The binder covers a largely hydrophobic patch on the ELMO domain of bovine ELMO domain-containing protein 1. Target helices supply leucines and aromatic rings, while the neighbouring loops offer prolines and backbone groups available for hydrogen bonding.

Target sequence: QHEEMLLKLWKFLKPNTPLESRISKQWCEIGFQGDDPKTDFRGMGLLGLYNLQYFAERDAAAAQQVLSDSLHPKCSKFSKAEWEKKRMDKAIGYSFAIVGINITDLAYNLLVSGALKTHFYNIAPEAPTLSHFQQTFCYLMHEFHKFWIEEDPMDIMEFNRVREKFRKRIIKQL

Starting minibinder, 84 residues: SNHNYSELEALTLLIRTIFKVRWVIYRYPGDPSKVIKTAQEAISLLKELARQVKDPDNRNLIRRGLARVYELLAEWRERRRRQQ

A model of the two together, with the target as the first chain:
């Protein structure tokens, strides 16, 4: 089940690149930190993986675009040499899968804190479903991507600051 | 219940149960029977899910949801008390 979902996630995001094995450096190509994605889902368990798989399956082309942009965000502030150095060091993008796990945590915290009520009542007035939660995840995933580009951080070390600023902006909107 | 819940089923029910409790309190705040029954059913279910689930991170998510249901019920009770 866990393995099957990981394999589906890979196929939707990288359909032209066969995965060499379940344990592989290739997982870094979609934003996991090591050779085994299982170790990256701390605290979110299967919920994070389920959301990522839903996001990629719902619109694979859009998910592939977000992945591509996450690795190579456009920024006019940097010279070509500066951009290449930061790209080599992975300093100007963000880790797609790790962001997905963080956005799952955000969506869950919004659910338990009560901040989702307006979104809730606009979509499912009687009995919201799991897909409603997953659609909220997809919305937040796209909004975080836009926010990261808008913030244009100097490097990946700013991730925690950008994430917290995003969280506050989302809570204010809801 | 007699059901054995998979990890995924448990997380699915966790999400639906939190939504259900919040929805009932929002929609029927003046109906104590409906609010209390829904919250008590949610508490019972979430306790059973936490008992069955093996993955400790999934169990922690369920316990966080359970704590929130208790908080929602307490907040609703306090609002009713102030209206009297």
């Amino acid at each position: 089940q866990h393995e099957e979902m990981l394999l589906k996630l890979w196929k939707f995001l990288k359909p032209n690149t066969p995965l060499e094995s379940r344990i592989s450096k290739q997982w870094c190509e979609i934003g996991f930190q090591g050779d085994d994605p299982k170790t990256d889902f701390r605290g979110m368990g299967l919920l994070g993986l389920y959301n990522l798989q839903y996001f990629a399956e719902r619109d694979a082309a859009a998910a592939q675009q977000v992945l591509s942009d996450s690795l190579h965000p456009k920024c006019s502030k940097f010279s070509k040499a500066e951009w290449e150095k930061k790209r080599m060091d992975k300093a100007i993008g963000y880790s797609f899968a790790i962001v997905g796990i963080n956005i799952t945590d955000l969506a869950y915290n919004l659910l338990v804190s009560g901040a989702l009520k307006t979104h809730f009542y606009n979509i499912a007035p009687e009995a919201p479903t799991l897909s409603h939660f997953q659609q909220t995840f997809c919305y937040l995933m796209h909004e975080f991507h836009k926010f990261w580009i808008e913030e244009d951080p100097m490097d990946i070390m700013e991730f925690n600051r950008v994430r917290e600023k995003f969280r506050k902006r989302i809570i204010k909107q809801l | 219940s007699n059901h054995n819940y998979s990890e995924l089923e448990a997380l699915t029910l966790l999400i639906r149960t939190i939504f259900k409790v919040r929805w009932v309190i929002y929609r029927y705040p003046g109906d104590p029977s409906k609010v209390i029954k829904t919250a008590q059913e949610a508490i019972s279910l979430l306790k059973e899910l936490a008992r069955q689930v093996k993955d400790p991170d999934n169990r922690n998510l369920i316990r966080r949801g359970l704590a929130r249901v208790y908080e929602l019920l307490a907040e609703w009770r306090e609002r009713r008390r102030r209206q009297q």

The binder's first helix runs from target L46 and Y50, past L111 and F133, to Y121 and the loop beyond it. Its third helix lies against target G43, M44, Y108 and V112. All structures and outcomes here come from computation, and no affinity has been measured. Each round mutates the best binder so far, called the reference, and is compared with it.

Q: What does I18F's larger ring do alongside a smaller one at position 23, in I18→F + W23→F?

A: Predicted binding is about the same, so the starting design remains the reference. Binder F18 keeps target L111 and also reaches V112. F23 still lies against the target loop but lacks tryptophan's ring NH, and the hydrogen bonds to the P125 and E126 backbone disappear. Gain and loss may cancel.

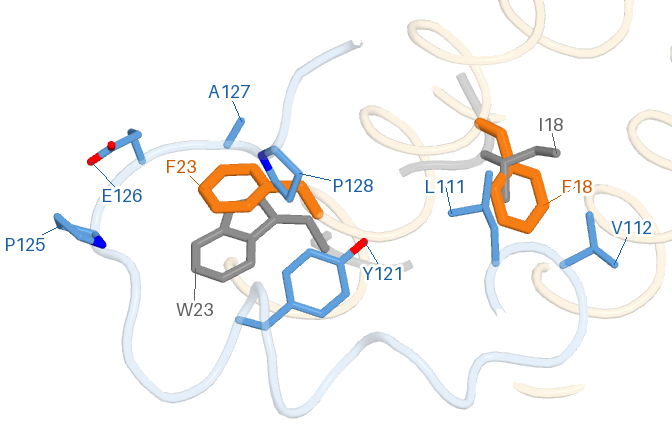
W23→F and I18→F beside target L111, V112, Y121 and E126, with old side chains gray, new ones orange and target residues blue. Only one of the repeated predictions is pictured each time, with dashes for its possible hydrogen bonds; the description keeps to bonds found in a majority of the models.

Q: How does I15→L + N58→V fare?

A: It draws level in the prediction and is not kept. Binder L15 retains the isoleucine's partners and adds target L47. In the third helix, V58 trades a hydrogen bond to the target's L46 backbone for contact with G43.

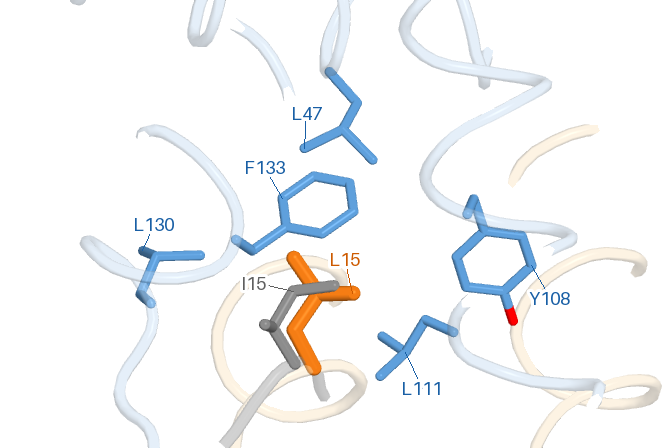
I15→L among target L47, Y108, L130 and F133.

Q: What about I15→F + L61→N?

A: This pair is predicted to weaken binding. Binder F15 keeps target F133 and meets L111, but leaves Y108 and L130, while polar N61 loses target L47. Either a bulky ring or an amide could fit this hydrophobic surface poorly, and the round does not separate them.

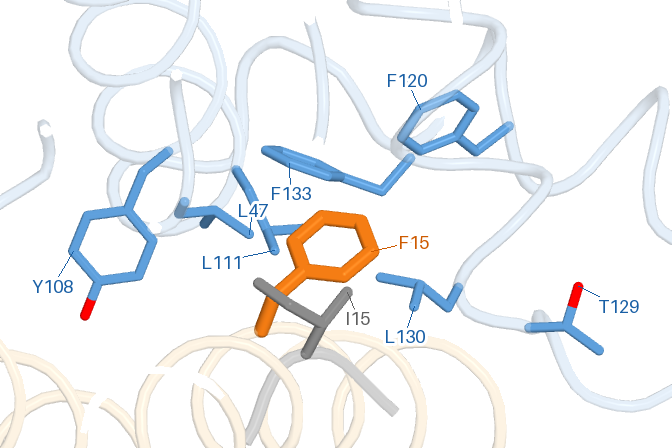
I15→F with target Y108, L111, L130 and F133.

Q: What happens with I18→K?

A: The design is far less likely to bind, by the model. Binder I18 rests against target L111, whereas the lysine cannot be placed reliably. Putting a charge against a nonpolar patch is a plausible cause, though there are no dependable new contacts to confirm it.

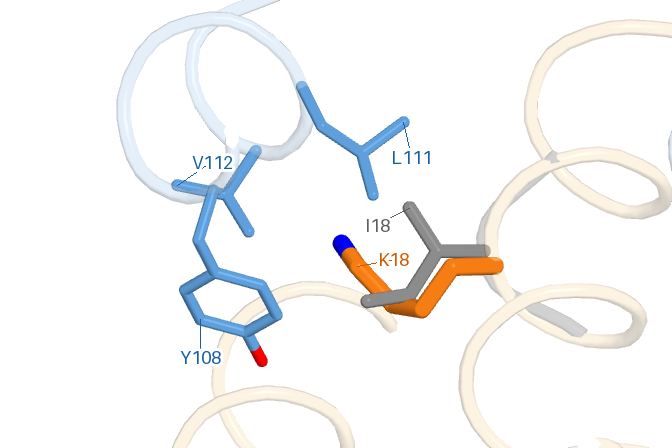
I18→K near target Y108, L111 and V112.

Q: And F19→M?

A: It is predicted to strengthen binding greatly and becomes the reference. In the middle of the binder's first helix, M19 keeps target L111, P128 and F133, gives up F120 and H132, and gains Y121. Farther along, binder L8 picks up target M5 and L46, and binder T12 reaches target Y50. Flexible methionine may let this particular sequence settle better along the surface.

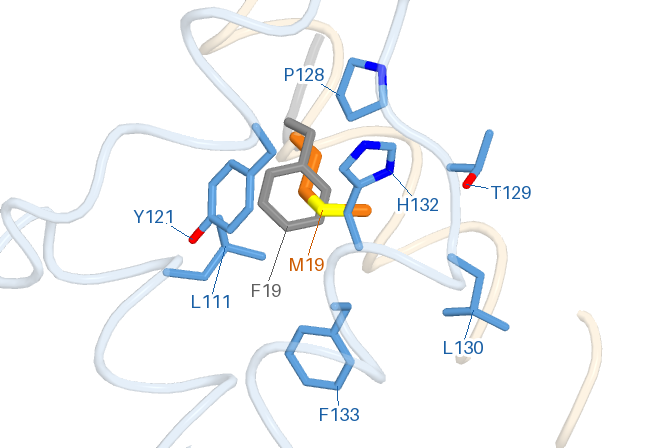
F19→M among target L111, Y121, P128, H132 and F133.

Q: What does K20→F + R64→Y do?

A: The prediction hardly moves, and the reference stands. Binder K20 only grazes target P128, while F20 leans on A127. In the third helix, Y64 exchanges a hydrogen bond to target N109 for packing against Y108 and V112. The added aromatic contact brings no evident net benefit.

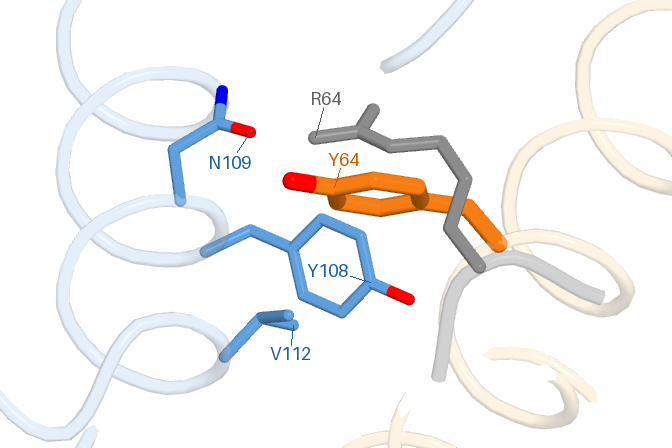
R64→Y beside target Y108, N109 and V112.

Q: How does R16→Y + D55→Q compare?

A: It comes out far behind in the prediction. Binder R16 lies against target L130, but the tyrosine loses that contact and merely brushes P128. Position 55, in a binder loop, is peripheral before and after. That makes position 16 the likelier cause, although it is not isolated.

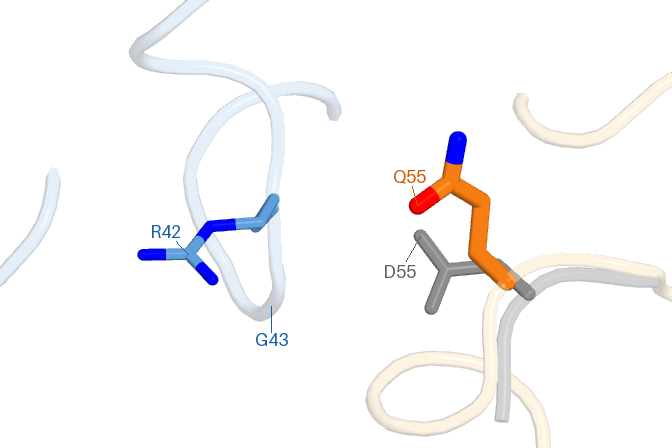
D55→Q near target R42 and G43.

Q: What follows from R16→D + R27→K?

A: Predicted binding is essentially unchanged, and neither mutation is kept. Binder D16 holds on to target L130 and adds a hydrogen bond to its backbone, suggesting that position 16 need not be positive. At binder position 27, the hydrogen bond moves from the backbone of target A124 to that of N122.

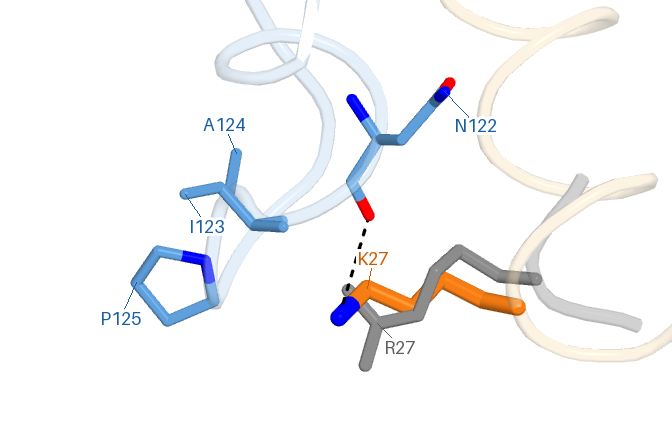
R27→K beside target N122, I123 and A124.

Q: What about R16→N + M19→F + W23→Y?

A: The result is a poorer predicted binder. Binder N16 bonds to the target's L130 backbone, F19 swaps target Y121 for T129, and Y23 bonds to the target loop but loses P128. Binder L8 and T12 also shed the contacts gained with M19, so reasonable local interactions may come at a cost elsewhere on the helix.

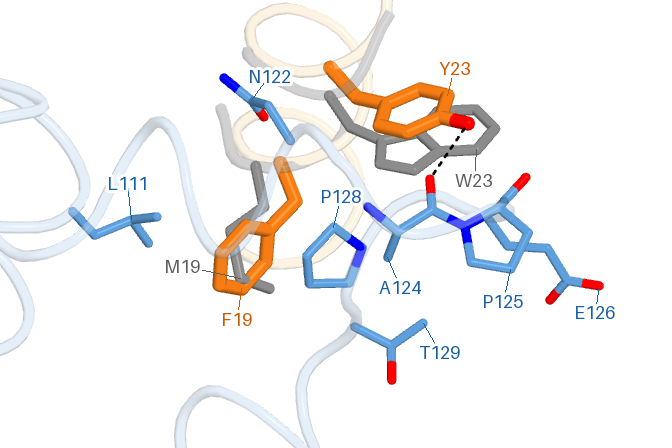
W23→Y and M19→F with target L111, A124, P125, P128 and T129.

Q: How does T12→R + W23→Y do?

A: It is predicted to impair binding. Binder R12 keeps target Y50 and L130 and adds a hydrogen bond to Y50. Y23 loses target N122 and shifts its backbone partner from A124 to E126, while binder M19 loses target F133. The new bond apparently does not make up for the rest.

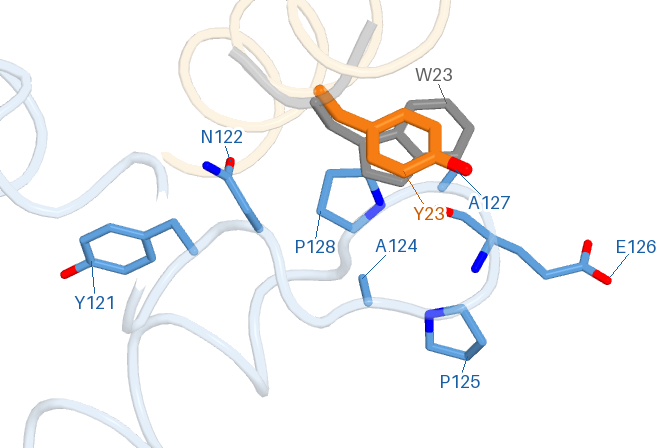
W23→Y beside target N122, A124, E126 and P128.

Q: What does W23→Y do alone?

A: It comes out behind in the prediction. The tyrosine touches target Y121 and bonds to the E126 backbone, but gives up N122 and the bond to A124. Tryptophan's broader ring seems to suit the loop better in this reference, which may account for part of the previous two results.

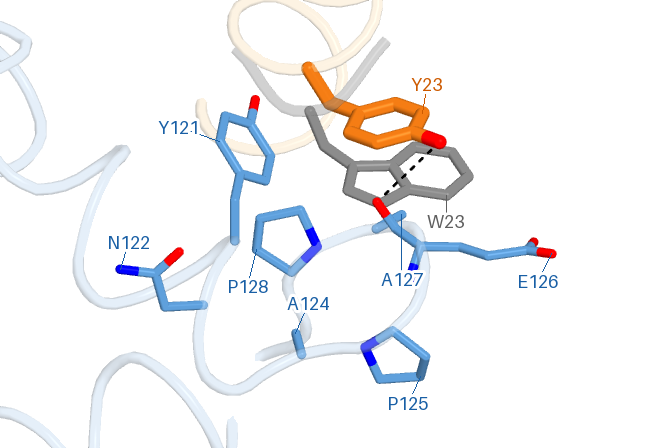
W23→Y with target Y121, N122, A124 and E126.

Q: What is the effect of D55→E?

A: The model rates binding about equally likely, so the reference stays. Binder D55 only skims target R42 and G43, and the longer glutamate finds no lasting partner. A change that preserves charge at the rim probably has little to act on.

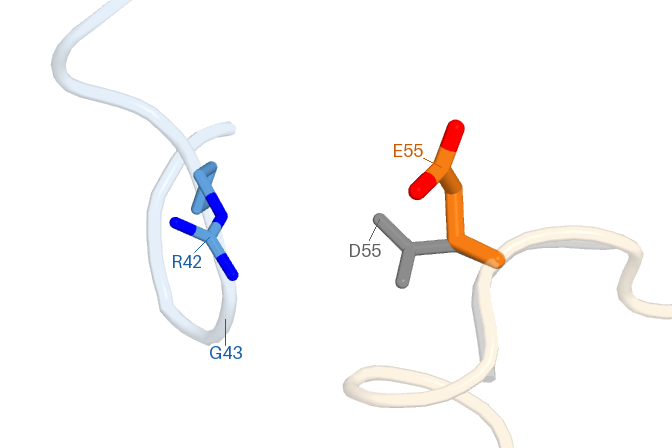
D55→E near target R42 and G43.

Q: Where does I18→L + W23→D + R27→M land?

A: It is a much poorer predicted binder. Binder L18 loses target Y108, and small, charged D23 retains only target P128 of the tryptophan's partners. M27 replaces a bond to the target's A124 backbone with contact to Y121. Uncovering the loop probably hurts, but all three mutations could contribute.

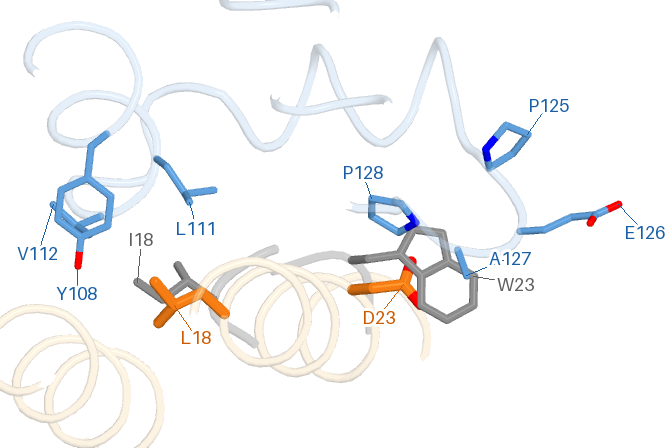
W23→D and I18→L with target Y108, L111, E126 and P128.

Q: And R16→T + M19→F?

A: The pair is predicted to weaken binding sharply. Short T16 scarcely reaches target L130, and F19 gains target F120 and T129 while losing Y121. Binder L8 and T12 again lose contacts. As with Y16, a looser hold on target L130 accompanies a large drop, though undoing M19 may matter too.

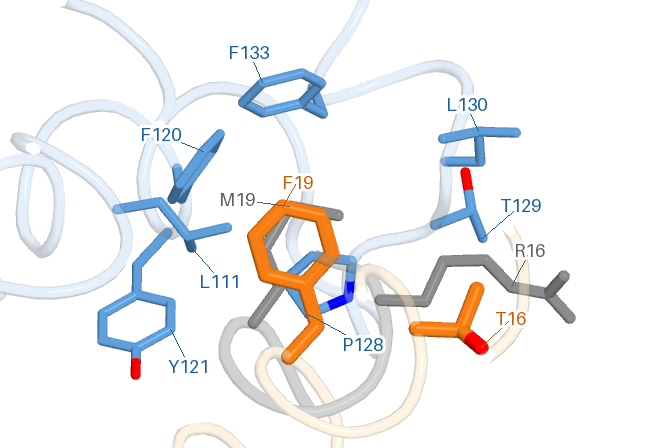
M19→F and R16→T among target F120, Y121, T129 and L130.

Q: What comes of L11→M + R16→I?

A: The prediction is roughly a tie, leaving the reference in place. Binder M11 settles against target M44 and L47, where the leucine makes only glancing contacts nearby. I16 preserves contact with target L130, so a nonpolar side chain appears acceptable there.

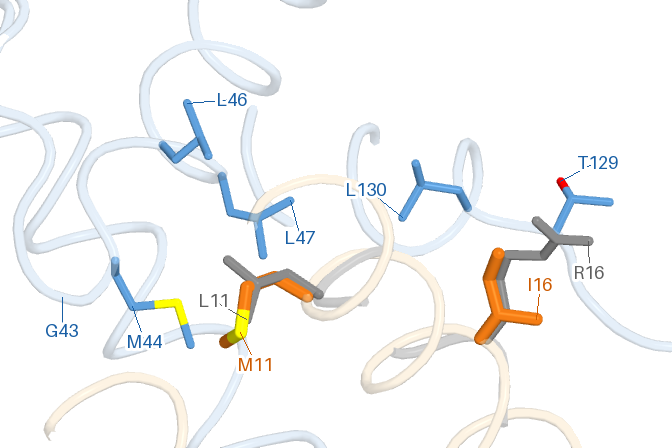
L11→M and R16→I with target M44, L47 and L130.

Q: How does K20→R + R22→E fare?

A: It is predicted to improve binding, and both mutations join M19 in the reference. Binder R20 has no stable target partner in this model. E22 gives up arginine's bond to the target's L111 backbone and lies against K117, while binder Y26 gains target Y121. Attraction between glutamate and lysine is a reasonable explanation, but E22 is not tested alone.

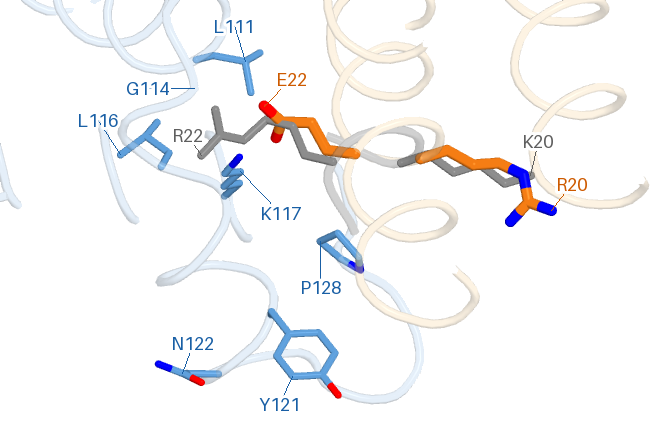
R22→E and K20→R with target L111, K117, Y121 and P128.

Q: What does M19→F + W23→Y do in this background?

A: Predicted binding holds about steady, and the pair is not kept. Binder F19 adds target L111 and Y121, and Y23 bonds to the target backbone at A124, P125 and E126. Binder L8, T12 and R16 each lose contact elsewhere. Both residues trail their alternatives in earlier single comparisons, so their effects seem to depend on their neighbours.

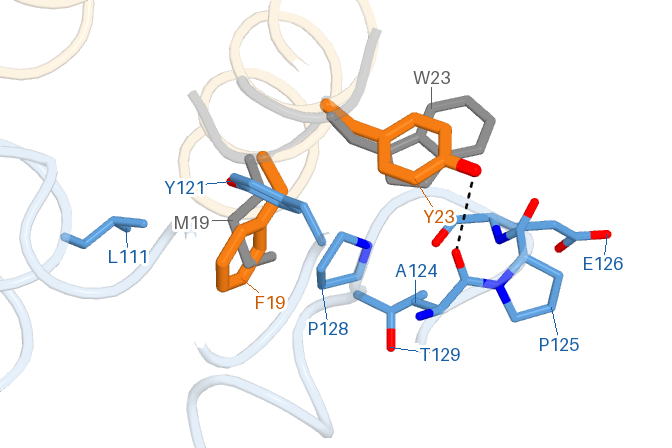
M19→F and W23→Y with target L111, Y121, A124, P125 and E126.

Q: What about R16→N + M19→F + A42→G?

A: This design comes out ahead in the prediction and becomes the reference. Binder N16 replaces arginine's packing against target L130 with a bond to its backbone, and touches T129. F19 keeps methionine's partners and adds target L111. G42, in the binder's second helix, has no steady target contact, nor does the alanine, so contacts cannot explain any part it plays. No single mutation can take the credit.

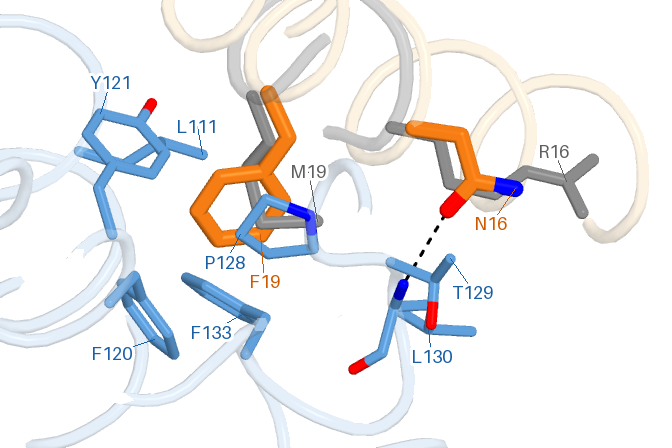
M19→F and R16→N among target L111, F120, T129, L130 and F133.

Q: What happens with L8→E + T12→R?

A: The design is less likely to bind, by the model, and is dropped. Binder E8 bonds to target Q1 and stays beside Y50, but loses M5. R12 touches target L130 just as threonine does, while binder E22 loses target K117. Charged side chains may suit this fairly nonpolar end of the site poorly.

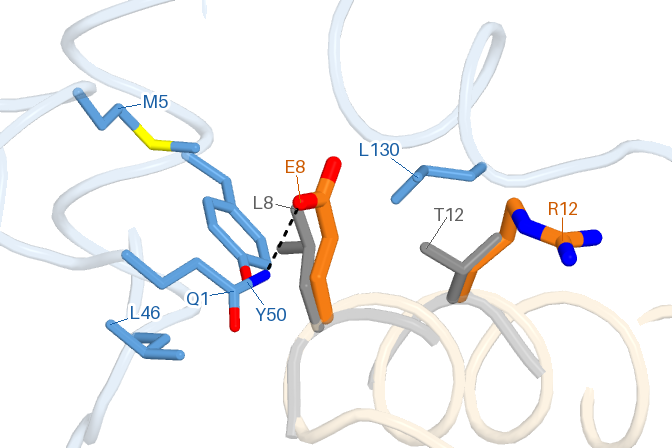
L8→E and T12→R near target Q1, M5, Y50 and L130.

The best design overall is the reference from round 18, which differs from the start by R16→N + K20→R + R22→E + A42→G. Position 19 is phenylalanine again. It is a far better predicted binder than the starting design, and its interface is modelled with confidence.

Final sequence: SNHNYSELEALTLLINTIFRVEWVIYRYPGDPSKVIKTAQEGISLLKELARQVKDPDNRNLIRRGLARVYELLAEWRERRRRQQ

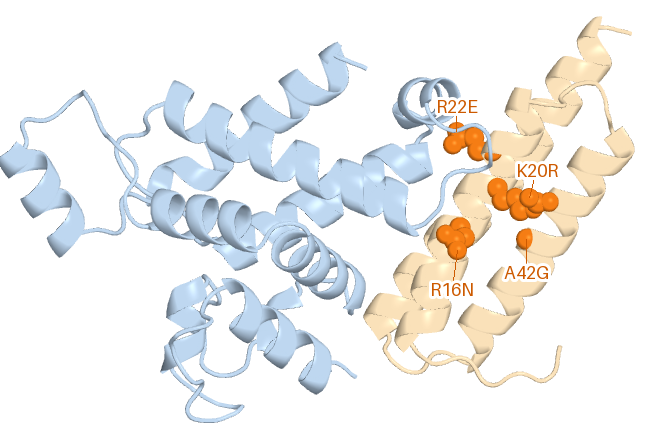
The final complex, with the target pale blue, the binder pale orange and the side chains that differ from the start as orange spheres.

So what does this target want? The predictions favor a hydrophobic stripe along the binder's first helix. L8 and L11 cover the target around M5, L47 and Y50, while binder L14, I15, I18 and position 19 cover the patch formed by target Y108, L111, L130 and F133. Position 19 takes methionine or phenylalanine, depending on the surrounding sequence. Tryptophan is the most dependable choice at binder position 23, against the target's E126 to P128 loop. From the third helix, binder L61 adds nonpolar contact, with N58, R64 and R68 supplying hydrogen bonds.

At the edges, the favored designs have a residue at position 16 that stays engaged with target L130, such as asparagine, and a glutamate at 22 beside target K117, though both arrive with other mutations. The predictions argue most directly against lysine at 18. They also disfavor combinations that put aspartate at 23, add charge at 8 or 12, pair F15 with N61, or pull position 16 away from the target.